Side-chain changes in a minibinder against the terminase small subunit

The target was the terminase small subunit from Gammaproteobacteria.

Target sequence: MAEVNRNEFARIMGYSPKWVSDLIKEGLPHQSGGGRGKPLIIETDKAIQWIIDREIKKQVGQYEKEHSAPKVGTKDGEDLLLTAAKRRKAEIEAQKAEETVMDLGDLAQFLYMVGNLFGSELDGIGARTALEVASEHEPAKCKNTIDREARRIRTSTADHLSSFVAEYLAKRSRDDQSEAIEECSAVGN

Starting minibinder sequence: NHIKLVNLIIRMFLGPEQPVSDEEIEQVADNLVAESTIEDAEFLLGELQENLLGFFDDDMEDDDFARNSKKLVKAFEKAIEKKKKQ

Backbone model:
Amino acid sequence: MAEVNRNEFARIMGYSPKWVSDLIKEGLPHQSGGGRGKPLIIETDKAIQWIIDREIKKQVGQYEKEHSAPKVGTKDGEDLLLTAAKRRKAEIEAQKAEETVMDLGDLAQFLYMVGNLFGSELDGIGARTALEVASEHEPAKCKNTIDREARRIRTSTADHLSSFVAEYLAKRSRDDQSEAIEECSAVGN
Amino acid sequence: NHIKLVNLIIRMFLGPEQPVSDEEIEQVADNLVAESTIEDAEFLLGELQENLLGFFDDDMEDDDFARNSKKLVKAFEKAIEKKKKQ
């Protein structure tokens, strides 16, 4: 495993330094320094694997979705590499989801939102049920009206909280990195 | 582990359709307290008490959310006491 700077990686691979910088913008694995003044470090074996995976993705994209842009040619061993890359990507995404960090302050904000949303909905239960209950003479129907509103409150609160968490996690994930290769909701897109 | 607590609380709102077990509640509490300082764990316990139990009396065992909220708070209290005794 060799760690090199951008210029040495370009020299090793036969690329221009500009092309390596373009690859870094596309997601080439790198480290920003080791705390000793090194500006950027590339692990050559990981970078080469990423380049291979990128070329494999282009070939899969050509077979499944046509593109007008020129693409790099096909290699016979690329199907095996694609399978390994997909498995590794799925493992990394599973690890990242489990390791996603919500700090204590964000957790406190979530709990405060629970109290505010649930409390606000509960405060409104009387107003939302009053007209139906006031004109109803059967206690069982009154109970059903109130129970229906209580269920609506629980479901509405859970939906708002889930949306908040989903947006929070998606924003953190986009800010830090990365791409989803394939998901059920994304297949039709 | 903070995300696990968040998801547990959301499931508690959904009631029987997304049931939570006593073991799961205790495991989430134990894990969070173990990774936190005693000060941070006590801060989080206070937030749980204020924002989950503030709507219910201690005697409200009828409601699934109230019952599970009480269990969660008690699990945190137990985990904090264990951490203090080490």

All structures and binding outcomes described here were predicted by computation, and none was tested by experiment.

1. The first variant combined His2Phe and Ile10Trp in the binder's first helix, and was expected to be a weaker binder than the starting design. His2 had donated a hydrogen bond to the backbone of target Met102 and lain against Asp103, Leu104 and Leu107, while Ile10 had rested on target Phe110 and Leu161. Phenylalanine cannot make that bond, and tryptophan may have been too bulky for its site. However, the variant could not be placed reliably on the target, and neither change was tested alone. The starting design remained the running best.

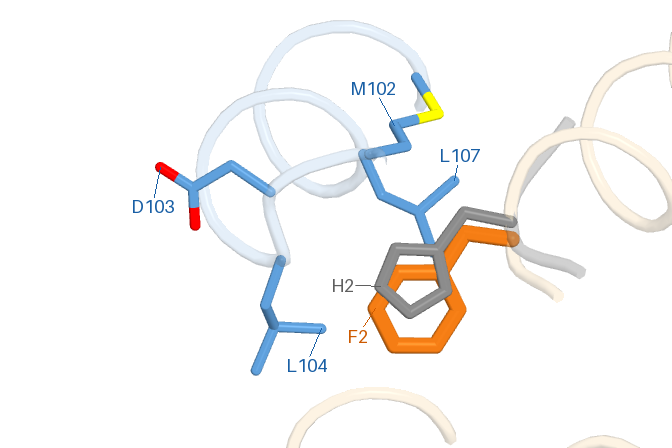
The His2Phe site with target Met102, Asp103, Leu104 and Leu107, showing the old side chain in gray, the new one in orange and the target's residues in blue. The close-ups each come from a single predicted structure, whose polar contacts are dashed; a bond that most other predictions lack is treated as absent in the text.

2. Phe43Leu, in the binder's third helix, left predicted binding about the same and was not kept. The phenylalanine had covered target Leu104 and Ala108, whereas leucine only grazed Leu104. The ring's extra reach therefore seemed to contribute little.

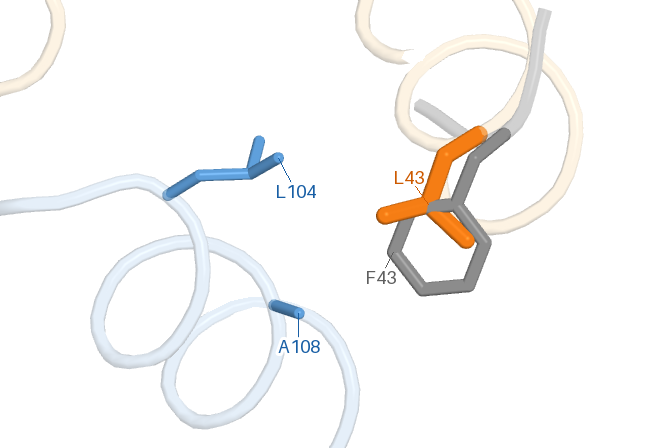
Phe43Leu beside target Leu104 and Ala108.

3. With Ile9Val in the first helix, the design was expected to bind about as well as the running best, which stayed unchanged. Valine preserved the contact with target Phe110, and binder Leu52 newly met target Val114. A shorter side chain that also branches at the β-carbon appeared to be sufficient here.

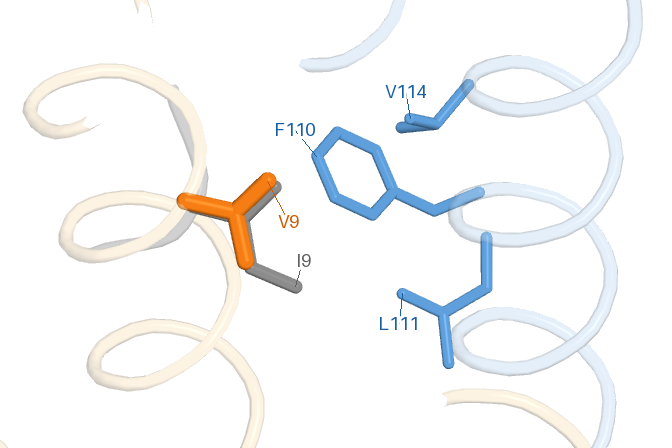
Ile9Val among target Phe110, Leu111 and Val114.

4. Phe43Tyr made no appreciable difference to expected binding and was set aside. Tyrosine lay against target Leu104 and Ala108 just as phenylalanine had. Taken with the leucine variant, this suggested a tolerant position, where an added hydroxyl mattered as little as a smaller side chain.

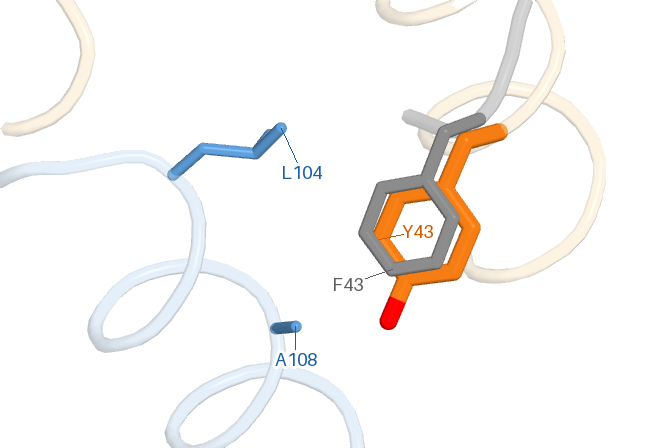
Phe43Tyr with target Leu104 and Ala108.

5. Leu48Val, in the third helix, gave a binder of similar predicted strength, so leucine stayed. The shorter valine scarcely reached target Leu111, on which leucine had rested, and binder Ile10 lost its contact with target Phe110. The interface apparently tolerated this modest loss of hydrophobic packing.

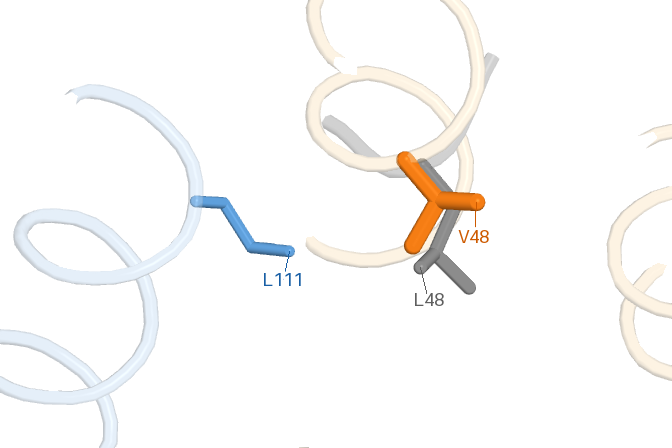
Leu48Val next to target Leu111.

6. Phe55His in the third helix was paired with Phe56Met in the following loop. The variant was expected to be neither a stronger nor a weaker binder, and was not carried forward. Phe55 had spanned target Gly115, Phe118, Gly119 and Leu122. Histidine stayed over the glycines and hydrogen-bonded to the Gly115 backbone, but gave up Phe118 and Leu122. Met56 maintained its predecessor's contact with target Phe118, and binder Leu52 reached target Val114. The gains may have offset the lost packing, although the effects of the two changes could not be separated.

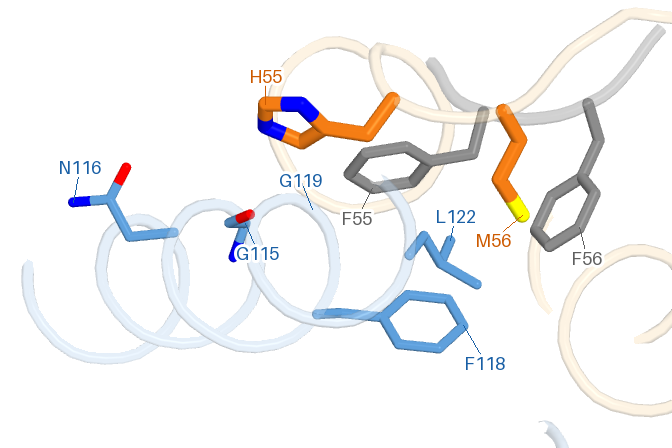
Phe55His and Phe56Met with target Gly115, Asn116, Phe118, Gly119 and Leu122.

7. Asn51Thr, in the third helix, was expected to yield a stronger binder and became the running best. Asparagine had touched target Leu111 and Gly115. Threonine hydrogen-bonded to the Leu111 backbone and sat against Leu111 and Val114, its hydroxyl and methyl groups plausibly suiting a site with both polar and nonpolar atoms. Farther away, target Arg154 gained hydrogen bonds with the backbone of binder Met12 and Phe13 and a salt bridge with binder Asp64, while binder Phe56 left target Phe118. Part of the benefit may thus have been indirect.

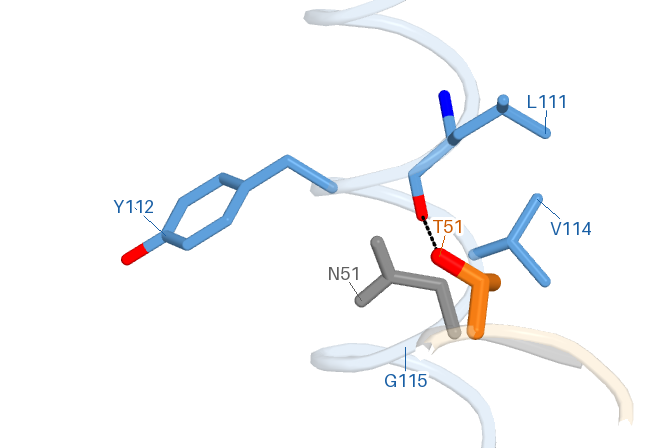
Asn51Thr facing target Leu111, Tyr112, Val114 and Gly115.

8. Introducing Leu48Trp into the Thr51 design produced what was expected to be a weaker binder, and the change was dropped. Tryptophan still contacted target Leu111, but binder Thr51 lost target Val114, and binder Met12 and Asp64 lost their bonds to target Arg154. Contacts gained between binder Leu44 and target Leu104, and between binder Phe56 and target Phe118, did not compensate. Since valine had been tolerated, position 48 seemed more sensitive to added bulk than to trimming.

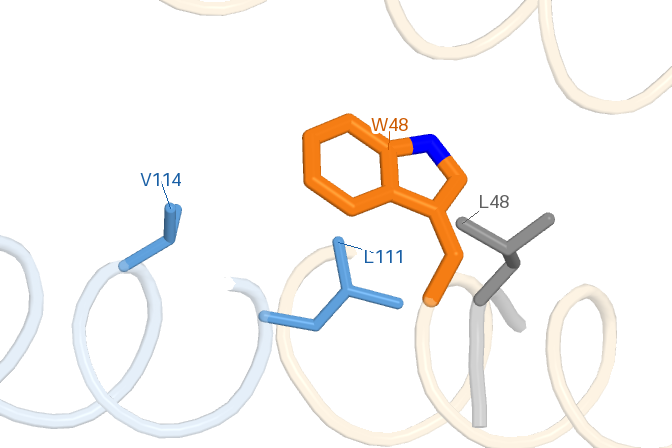
Leu48Trp alongside target Leu111 and Val114.

9. The Phe55Leu variant was expected to be a weaker binder than the running best and was discarded. Leucine retained target Phe118 but no longer covered Gly115, Gly119 or Leu122, and the bonds from binder Met12, Phe13 and Asp64 to target Arg154 disappeared. Glycines leave a shallow patch on a helix, which a flat ring probably covers better than a branched side chain. That reading also fitted the earlier tolerance of histidine alongside Met56.

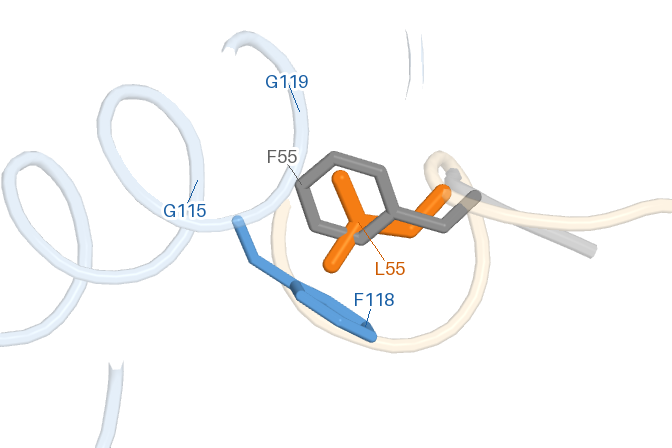
Phe55Leu with target Gly115, Phe118 and Gly119, the old binder superimposed on the new pose.

10. Ile9Leu was predicted to weaken binding, so isoleucine was retained. Where isoleucine had sat against target Phe110, leucine made only glancing contact with Phe110 and Leu111. Binder Ile10 also parted from target Ala158, and the backbone of binder Met12 and Phe13 lost its hydrogen bonds to target Arg154. Because leucine matches isoleucine in size and the smaller valine had been neutral, β-branching appeared to matter more than volume.

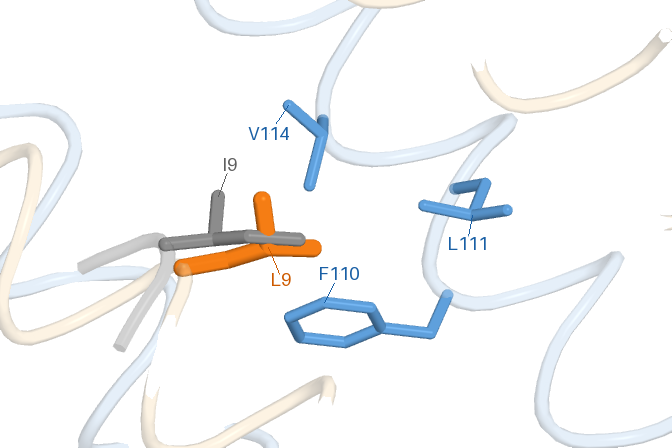
Ile9Leu near target Phe110, Leu111 and Val114.

11. A weaker binder was expected from Thr51Ser, and the running best stood. Serine still touched target Leu111, but lacked both the hydrogen bond to its backbone and the contact with Val114. Binder Met12 and Asp64 also disengaged from target Arg154. A hydroxyl alone was apparently insufficient, perhaps because threonine's methyl group both supplied packing and oriented the hydroxyl.

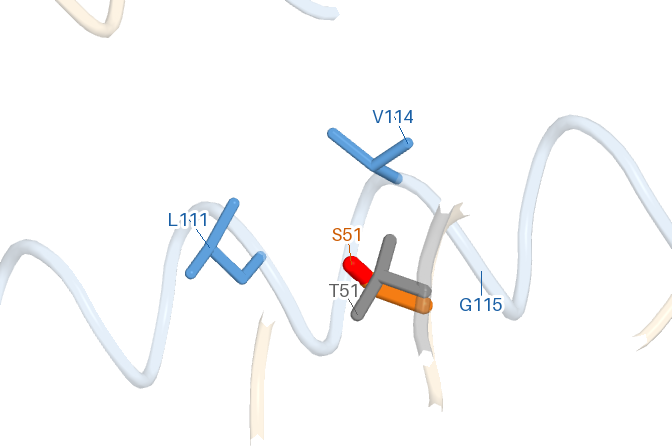
Thr51Ser with target Leu111, Val114 and Gly115.

12. Val6Pro, in the first helix, was expected to make a stronger binder and was carried forward with Thr51. Valine had contacted target Met102 and Phe110, whereas proline lay against Leu107 and Phe110. Binder His2 meanwhile lost its hydrogen bond to target Met102 and its packing with Met102 and Asp103. Proline usually disfavors helices, but this close to the start of the chain its compact ring may have been accommodated against the hydrophobic surface. The contacts alone did not explain the gain.

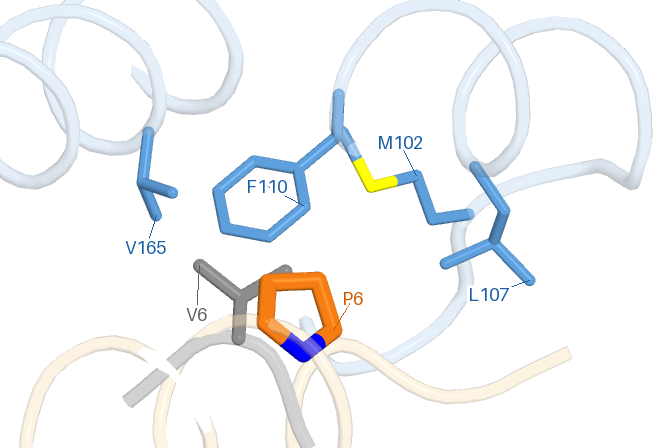
Val6Pro among target Met102, Leu107, Phe110 and Val165.

13. With Leu14Arg added in the first helix, the design was expected to be a stronger binder and took over as the running best. Leucine had touched only target Ala158. Arginine kept that contact while forming a salt bridge with target Asp159 and a hydrogen bond to Ser162, and binder His2 settled against target Val101 and Met102. The arginine's aliphatic stem probably stood in for leucine, while its charged tip reached polar partners that leucine could not use.

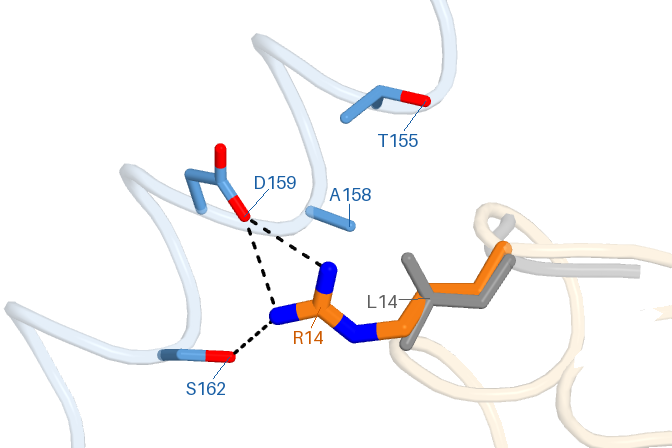
Leu14Arg facing target Thr155, Ala158, Asp159 and Ser162.

14. Thr51Asn restored the starting residue in the third helix, and came together with Phe65Leu in the fourth. The result was expected to be a stronger binder, and both changes were kept. Thr51, by then lacking its hydrogen bond to the target, had contacted target Leu111 and Val114, whereas asparagine met Leu111 and Gly115. Leu65 preserved the phenylalanine's contact with target Phe118 and also reached Arg154. The backbone of binder Met12 and Phe13 gained hydrogen bonds to that arginine, and binder Glu47 met target Leu111, although Phe13 lost target Leu161. The smaller leucine may have helped Arg154 settle against the binder, but neither change was isolated in this background, so neither could be credited alone.

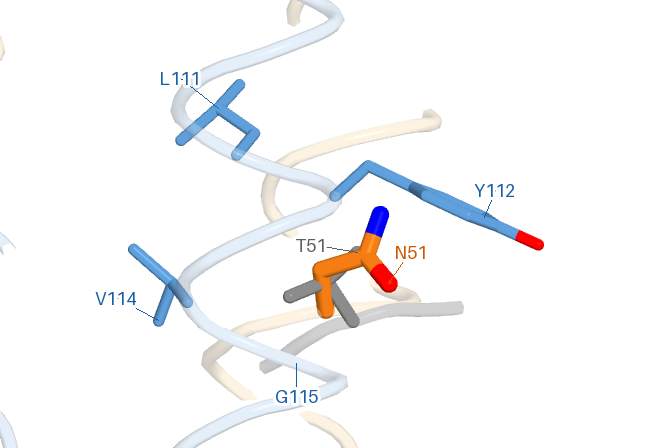
Thr51Asn beside target Leu111, Tyr112, Val114 and Gly115.

15. Phe13Glu, in the first helix, was expected to give a far weaker binder and was rejected. Phe13 had nestled among target Val114, Phe118, Arg154, Thr157 and Ala158, with its backbone hydrogen-bonded to Arg154. No dependable model of the complex emerged with glutamate, so its contacts could not be assessed. The likely cause was the replacement of a large aromatic ring by a negative charge in a largely nonpolar site.

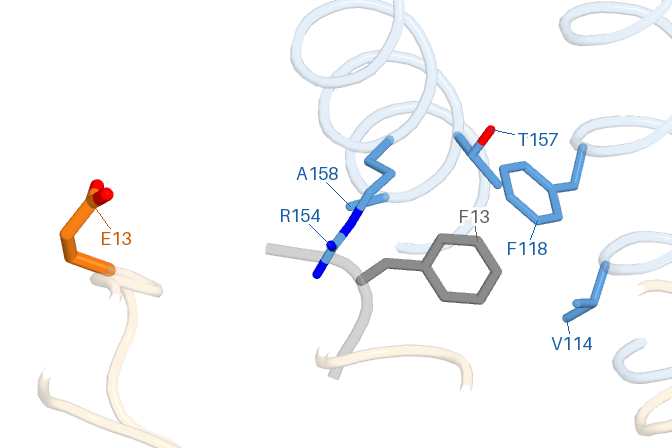
Phe13Glu with target Val114, Phe118, Arg154, Thr157 and Ala158, the variant superimposed on the earlier design's pose.

The best design overall was variant 14, which differed from the start by Val6Pro, Leu14Arg and Phe65Leu. Its interface was modelled with confidence, and it was expected to be a far stronger binder than the starting design.

Final sequence: NHIKLPNLIIRMFRGPEQPVSDEEIEQVADNLVAESTIEDAEFLLGELQENLLGFFDDDMEDDDLARNSKKLVKAFEKAIEKKKKQ

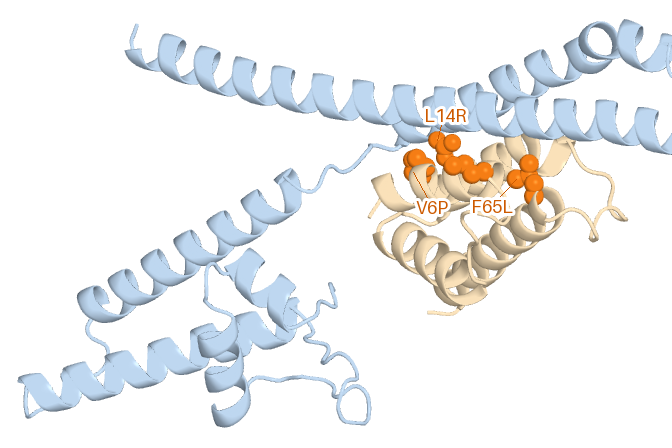
The whole final complex, with the target in pale blue, the binder in pale orange and the side chains that differ from the start as orange spheres.

The predictions favored a mostly hydrophobic binding face supported by polar contacts. On the binder, they favored an aromatic residue at position 13 against target Val114 and Phe118, a flat ring at 55 over target Gly115 and Gly119, and a β-branched residue at 9 against target Phe110. Proline was preferred to valine at 6, and arginine to leucine at 14, where it engaged target Asp159 and Ser162. Bonds from the binder backbone to target Arg154 often accompanied stronger predicted binding. At binder position 51, threonine outperformed asparagine and serine in single changes, although asparagine paired with Leu65 did best. Position 43 accepted phenylalanine, tyrosine or leucine. The predictions argued against glutamate at 13 above all, and also against tryptophan at 48, leucine at 9 or 55, and the combination of Phe2 with Trp10.